The target is a PqqD family protein from Roseobacteraceae, possibly a single domain of it.

Target sequence: MARLLRQNEWLDVRQLEGQIFLIDEEGGRIHHLNETASALWRLLDTPATRKEVVAEFRFLFPEEDPVRLKSAIKGLLRDLVETGILKKSERQPPD

Starting nanobody, numbered sequentially rather than by an antibody scheme: QVQLQESGGGLVQAGGSLRLSCATSTHLFDRLVIAWFRQAPGKEREFVAVLGWGGGSADYANSVKNRFTISRDNAKNTVYLQMNSLKPEDTAVYYCAAAVGDGDPNNVTLPLNWGQGTQVTVSS

Predicted starting complex, target first:
Amino acid sequence: MARLLRQNEWLDVRQLEGQIFLIDEEGGRIHHLNETASALWRLLDTPATRKEVVAEFRFLFPEEDPVRLKSAIKGLLRDLVETGILKKSERQPPD
Amino acid sequence: QVQLQESGGGLVQAGGSLRLSCATSTHLFDRLVIAWFRQAPGKEREFVAVLGWGGGSADYANSVKNRFTISRDNAKNTVYLQMNSLKPEDTAVYYCAAAVGDGDPNNVTLPLNWGQGTQVTVSS
């Protein structure tokens, strides 16, 4: 059962010169996302599985080595979950 | 850590203006992300405006767009919030908060440092 990745809804999202800043007032911190992480964030305006995120990036960047792209996106998603920027759901909703 | 000191609050009539200041204690001023928040009586604290690193890029809460302007004076290590066309619903304690980067402009998570707040009261 694939877990959905979703934006942490409690973060206040601001965009400065095309890059996303996420303000976590209750956690007492701010997150800056570079261009790649910002694009990932925006894709998750609709929750998606890791596989779906990788597939979307492969579609958008067909010239990139698909093995390296998958590894990079998986690593970035892991980092974003560990920092609380993204959250995992325990189950995928029914079709 | 950065130390922050707000000033410029006070009593003003609706339609009036105030300028808040947030003086910072760091020589790394151009690496700061500085934001203003406010808390009205009986409400949760809310975002007002943010000024990004070095470049002066800014974003605002919808409720204050076109009335408030955030700016910086690098010589004084100070950020300002110019508040125009004030309304009674702008009455709140205003806080500045800042995060200082460690020199890495990539994906980073930084602690926020908070000032003590300055009261703004807008009478009707």

All structures and effects here are computed, with each outcome drawn from a comparison of predicted interfaces rather than from measurement.

The first mutant of the nanobody is V33I/L110G. V33, in CDR1, rests against the target's F21, while L110, in CDR3, makes a backbone hydrogen bond with the target's I30. The mutant comes out behind its parent, the starting design, in the prediction. No reliable binding mode emerges, so neither edit can be singled out.

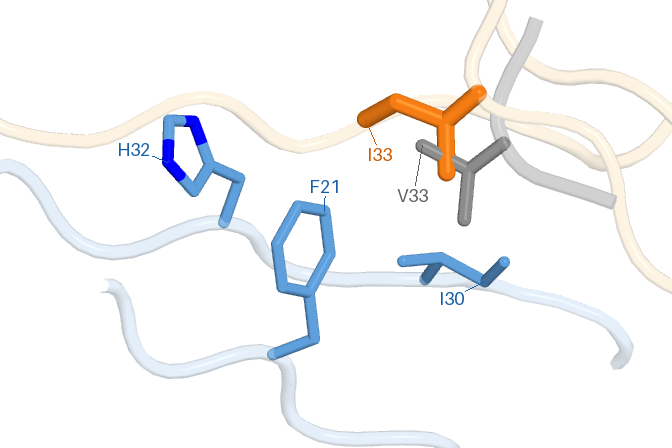
V33I near target F21, I30 and H32, with the old side chain gray, the new one orange and the target's residues blue. Throughout, dashed lines are the polar contacts of just the one model drawn; some don't hold up in repeat predictions, and the text doesn't count them.

D59L/N107T/L112T alters three contacts. D59 in CDR2 forms a salt bridge with target R14; in CDR3, N107 hydrogen-bonds to the backbone of target N34, and L112 lies across target G28, R29 and I30. Predicted affinity falls sharply, and the complex is too uncertain to interpret. Losing both a charge pair and a sizeable nonpolar side chain is a plausible cause.

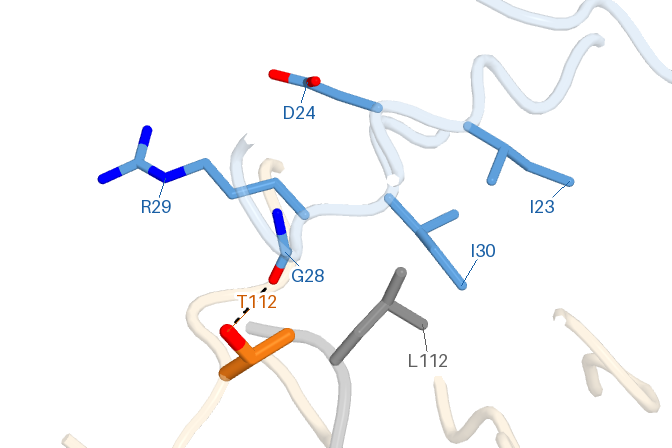
L112T beside target I23, G28, R29 and I30.

T109Y/L110F puts two aromatic rings in CDR3. The parent's T109 touches target R29 and hydrogen-bonds to target H31, next to the backbone bond made by L110. This mutant lands far behind in the prediction, with no settled placement. The rings may crowd a stretch that runs close along a target strand.

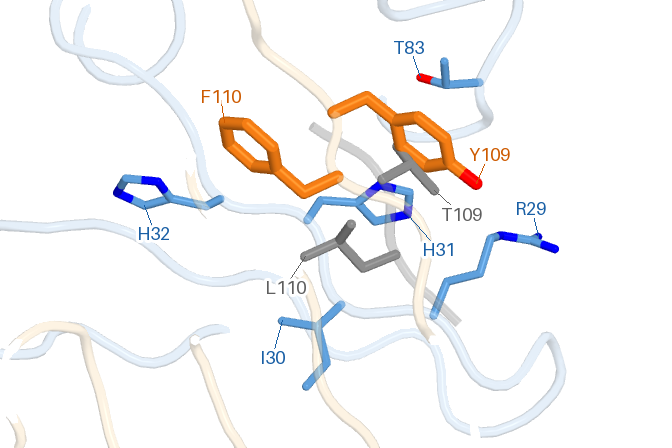
T109Y/L110F with target R29 through H32 and T83.

In G52D/N107Y/T109D, the edit at G52, a CDR2 residue that grazes target L16, accompanies replacement of the partners of target N34 and H31. A steep fall in predicted affinity follows. The model cannot dock the mutant convincingly, though burying new carboxylates could be costly.

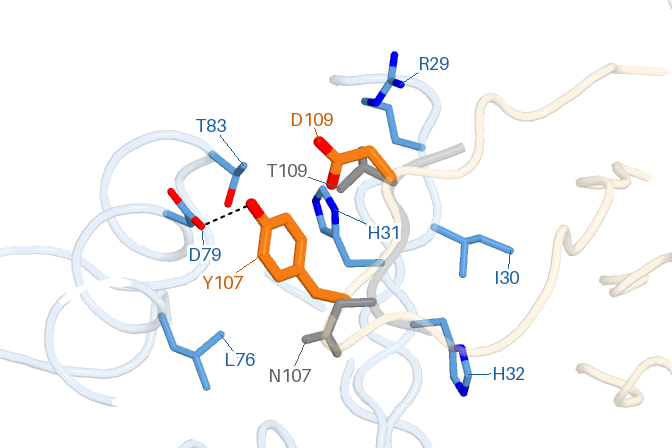
N107Y/T109D near target H31, L76, D79 and T83.

A58V/L112E enlarges a CDR2 residue that only brushes target L16 and puts a charge in place of the leucine covering target I30. The prediction leaves it well behind, without a dependable structure. Glutamate is probably a poor substitute against that nonpolar side chain.

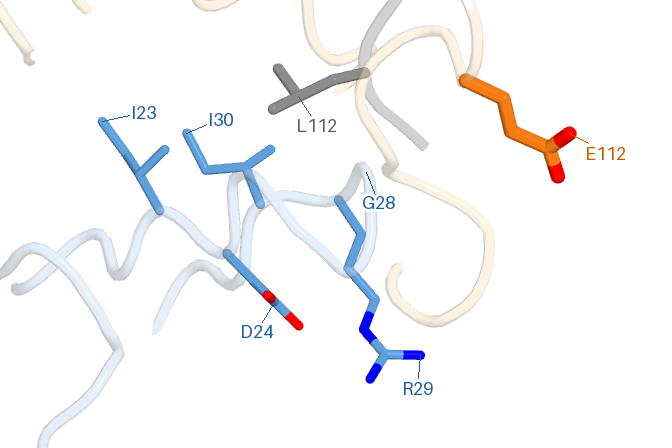
L112E, laid onto the parent's pose, near target I23, D24 and G28 through I30.

Next comes W53R/V108Y/L112K. W53 in CDR2 leans on target F21 and H32, V108 in CDR3 touches H32 and pairs with its backbone, and L112 again gives way to a charge. Predicted affinity drops a long way, and the binding mode is unresolved. Trading two hydrophobic contacts for cations may be responsible.

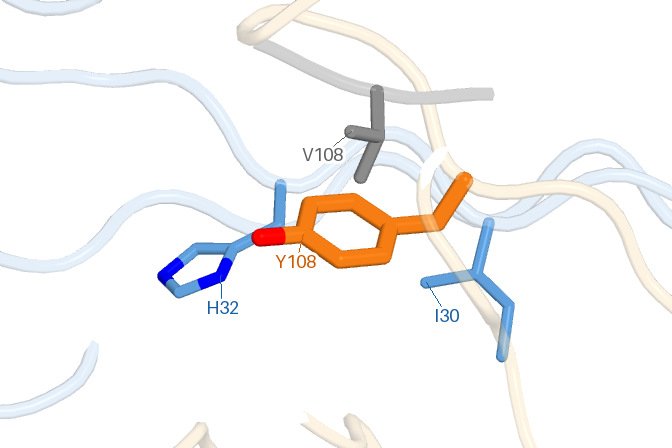
V108Y beside target I30 and H32.

S57Q/T109K lengthens both the CDR2 serine touching target L16 and E17 and the threonine between target R29 and H31. It too finishes far behind in the prediction. No trustworthy complex is available, but a lysine could be repelled by the target's R29.

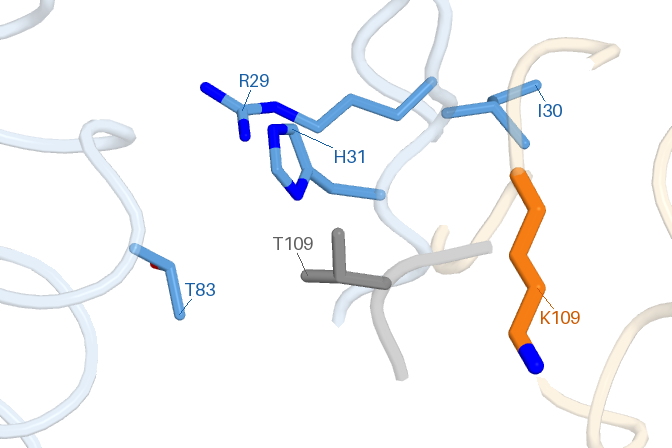
T109K, laid onto the parent's pose, near target R29, I30, H31 and T83.

P105G/N107M/L112F lies wholly within CDR3. P105 has only a glancing contact with target H32, N107 bonds to target N34, and L112 covers target G28 through I30. Predicted affinity rises, and this mutant becomes the parent. M107 reaches a largely nonpolar patch of target L33, L80, T83 and I85, while F112 adds a contact with target I23. G105 and the unedited N106 now make backbone hydrogen bonds to target N34, and N106 also touches target L76. Glycine may free the loop to seat the flexible methionine, although the edits' separate contributions are unknown.

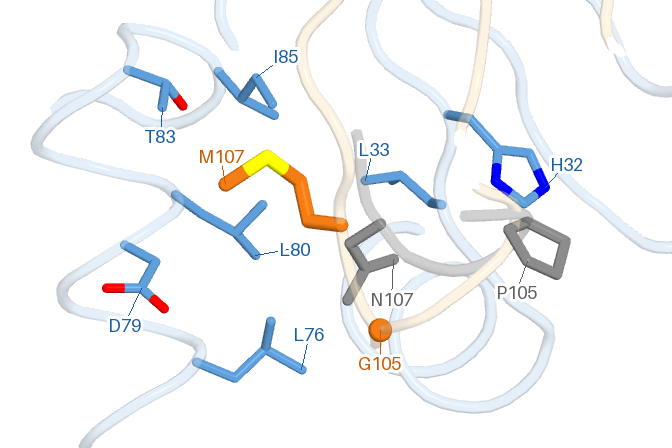
N107M and P105G with target H32, L33, L80, T83 and I85.

G52L/V108E/F112S changes the glycine near target L16, the valine paired with the backbone of target H32, and the ring on target I23 and I30. The mutant falls behind its parent in the prediction. L52 gains contacts with target L16 and F21, and E108 keeps the backbone bond, but S112 has no consistent partner. The framework's R45 also loses its salt bridge to target E25. These losses probably outweigh the added packing.

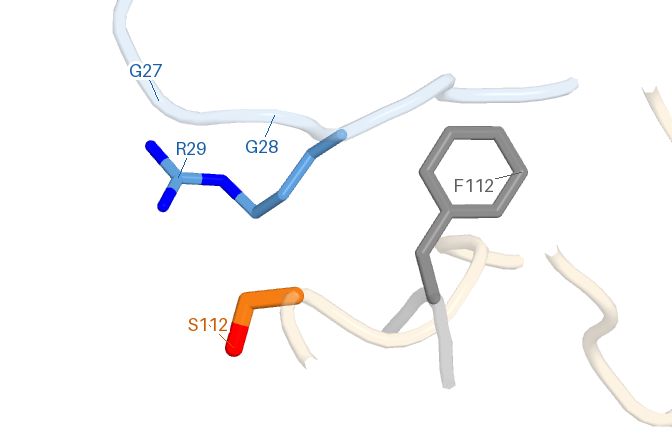
F112S near target G27, G28 and R29, with the parent laid onto the mutant's pose.

In A99V/G105L/F112Y, three CDR3 residues grow: A99, which skims target I30; G105, which bonds to target N34; and F112, which lies on target I23 and I30. Predicted affinity falls heavily. With no credible docking, crowding of the loop is only a guess.

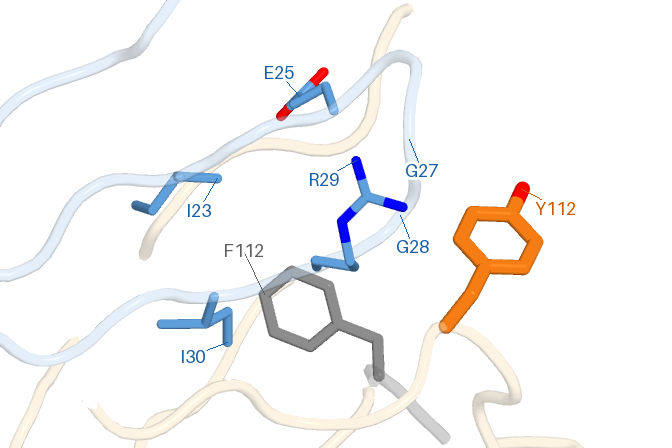
F112Y among target I23, E25 and G27 through I30.

N106H/P111D/F112W replaces the asparagine touching target N34 and L76, a CDR3 proline at the fringe of target G28 and R29, and the neighbouring phenylalanine. It comes out behind in the prediction. H106 retains the asparagine's contacts and adds target T36, while D111 stays peripheral. W112 no longer touches target I23, and the salt bridge from R45 to target E25 disappears, suggesting that the larger ring may unsettle this edge.

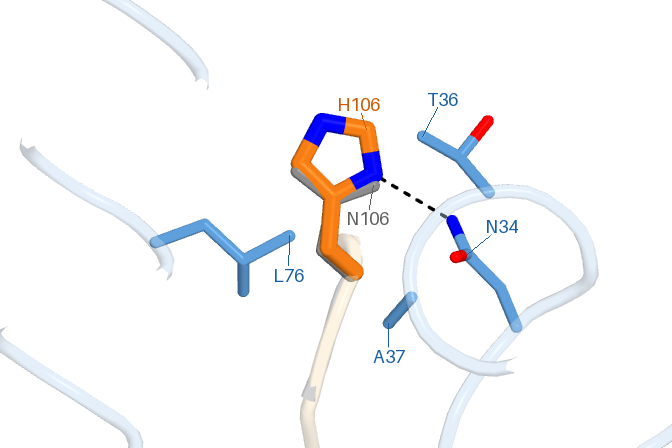
N106H with target N34, T36, A37 and L76.

S57R/T109H/P111G revisits the serine on target L16 and E17, the threonine bonded to target H31, and the peripheral proline. Predicted affinity is much lower, and no clear complex forms in the model. Every replacement of T109 so far has accompanied this result, hinting that its small hydroxyl-bearing side chain matters, though it is never edited alone.

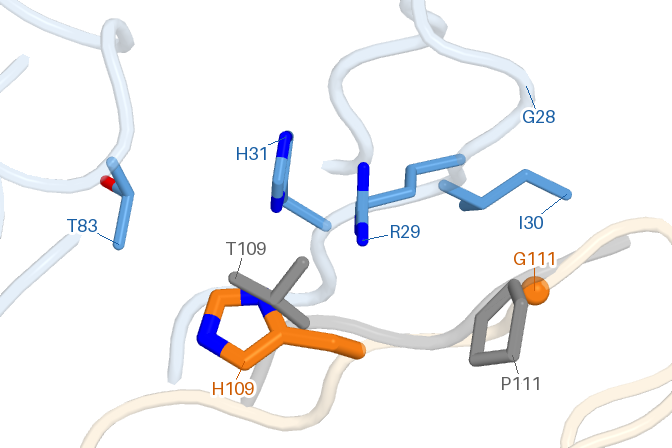
T109H/P111G near target G28 through H31 and T83.

V50I/G105R/L110V edits the CDR2 valine on target R14 and two residues whose backbones bond to target N34 and I30. The prediction puts it far behind the parent. Both backbone bonds survive, and I50 even adds target L16 and F21, so the contacts do not explain the loss.

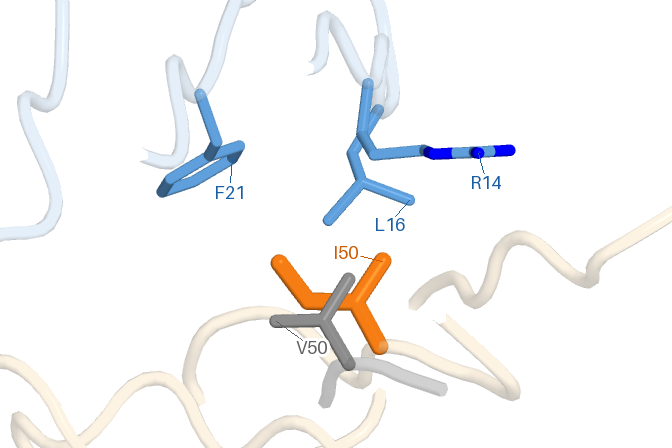
V50I against target R14, L16 and F21.

M107I/P111S/F112Y changes the methionine on the target's L33 and L80 patch, the proline skirting target G28, and the ring on target I23 and I30. Predicted affinity falls markedly. Y112 keeps the ring's contacts and S111 remains marginal, but I107 loses target T83 and I85 and meets the charged D79 instead. The binder also loses R45's bridge to target E25 and V50's contact with target R14. A shorter, branched side chain may fill the patch less well than methionine.

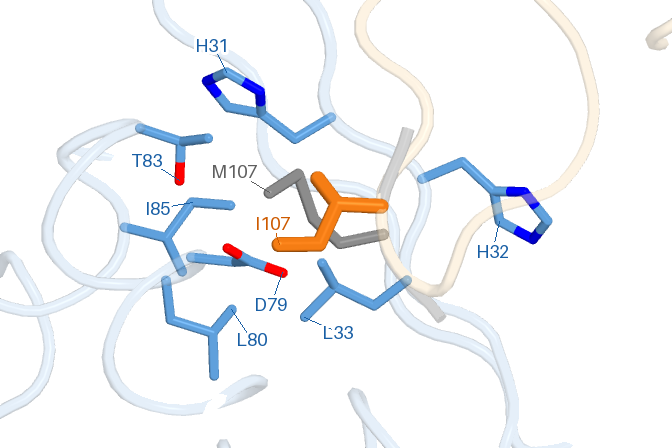
M107I with target L33, D79, L80, T83 and I85.

V108N/F112L makes the residue paired with target H32 polar and returns the one on target I23 and I30 to leucine. This mutant comes out ahead in the prediction and takes over as parent. N108 keeps the backbone pairing and adds a further hydrogen bond to H32, a likely source of the gain. L112 gives up target I23 but still covers G28 through I30, so a ring appears unnecessary there.

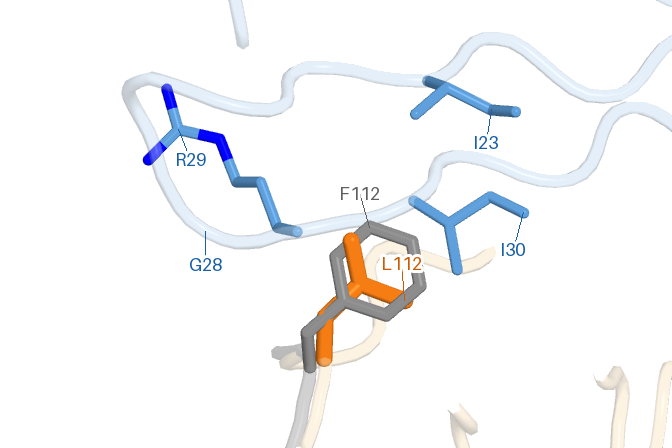
F112L beside target I23, G28, R29 and I30.

G105F/L110P/L112R alters residues that make backbone bonds to target N34, I30 and G28, respectively. Predicted affinity plunges, leaving no firm pose to inspect. Proline lacks a backbone NH and could interrupt the strand pairing, while arginine brings a positive charge close to target R29.

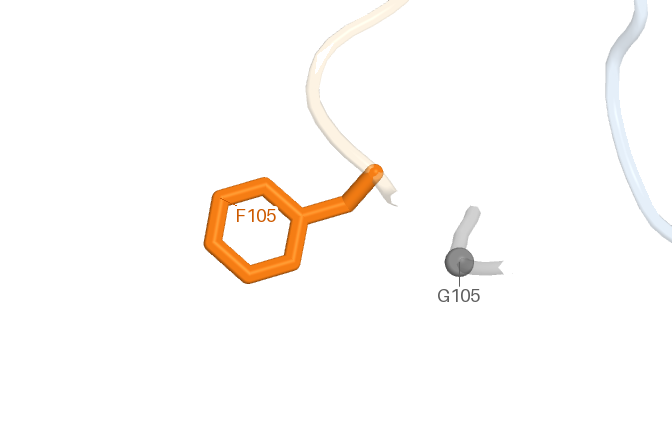
G105F laid onto the parent's pose, with no target residue close enough to be drawn.

G101F/L110G/P111R changes a CDR3 glycine with no lasting target contact, the leucine paired with target I30, and the proline near target G28 and R29. Predicted affinity rises, and all three edits pass into the new parent. F101 lies against target I30, H31 and H32, and A99 now packs against I30 too. G110 preserves the backbone bond, R111 hardly reaches the target, and G105 loses its bond to target N34. The new ring probably supplies useful packing, perhaps in room freed by the leucine. That could explain why L110G fares differently here than alongside V33I.

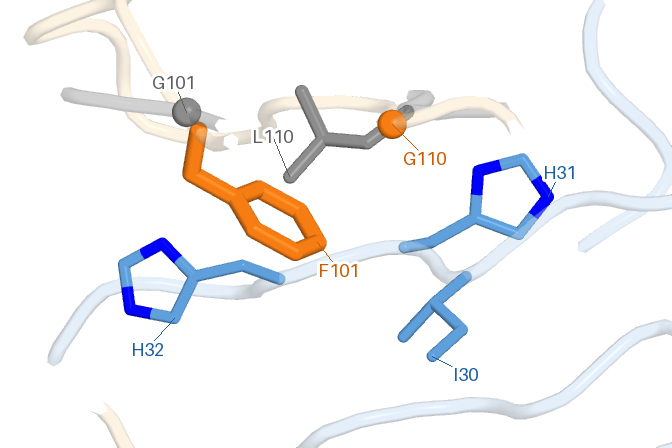
L110G and G101F with target I30, H31 and H32.

A58G/F101W/G105N enlarges the ring on target I30 through H32 and changes two residues that merely brush target L16 and N34. The mutant ends up far behind in the prediction. G58 and N105 stay marginal, and W101 additionally reaches target F21. In CDR2, however, S57 leaves target L16 and E17, and D59 exchanges its salt bridge with target R14 for a hydrogen bond to the backbone of target Q15. Either the bulkier ring or the more flexible G58 might displace that loop.

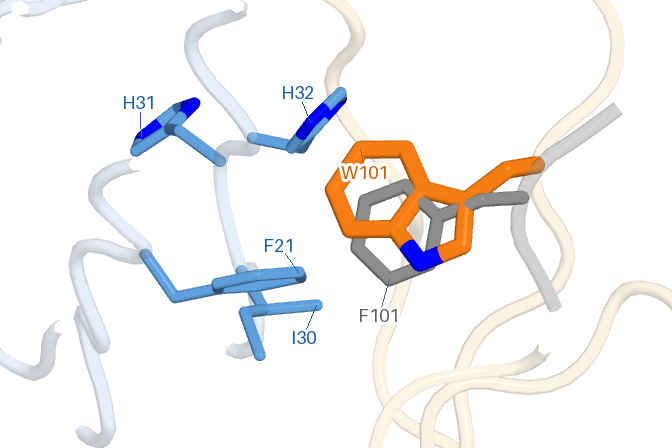
F101W against target F21, I30, H31 and H32.

The best design overall carries G101F/P105G/N107M/V108N/L110G/P111R. It comes out far ahead of the starting nanobody in the prediction, with a confidently modelled interface.

Final sequence: QVQLQESGGGLVQAGGSLRLSCATSTHLFDRLVIAWFRQAPGKEREFVAVLGWGGGSADYANSVKNRFTISRDNAKNTVYLQMNSLKPEDTAVYYCAAAVFDGDGNMNTGRLNWGQGTQVTVSS

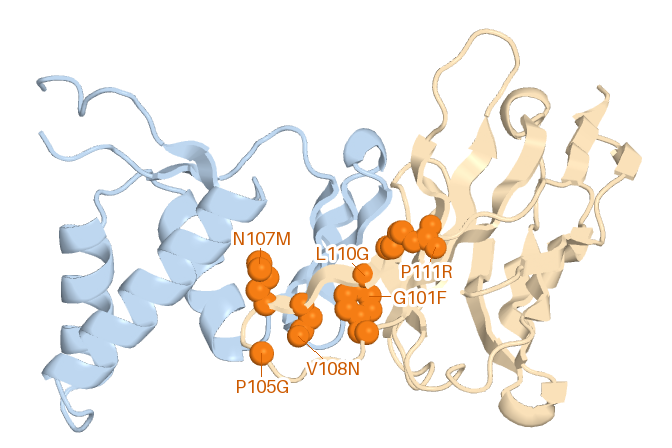
The final complex, with the target pale blue, the binder pale orange and side chains that differ from the start as orange spheres.

The predictions favor a CDR3 that runs along the target's strand, with binder positions 106, 108, 110 and 112 making backbone bonds to target N34, H32, I30 and G28. Along it, they favor asparagine at 108 and threonine at 109 to hydrogen-bond with the target's two histidines. The preferred nonpolar contacts are methionine at 107 on the target's L33, L80, T83 and I85, leucine or phenylalanine at 112, and phenylalanine at 101 accompanied by glycine at 110. Outside CDR3, the best design keeps V33 and W53 on target F21, along with the salt bridges from R45 to target E25 and from D59 to target R14.

The predictions disfavor mutants with charged or small polar residues at 112, replacements of T109, proline within the paired strand, or a loss of either salt bridge. Because edits always come in groups, these preferences are inferences, but extra bulk and extra contacts alone do not ensure higher predicted affinity.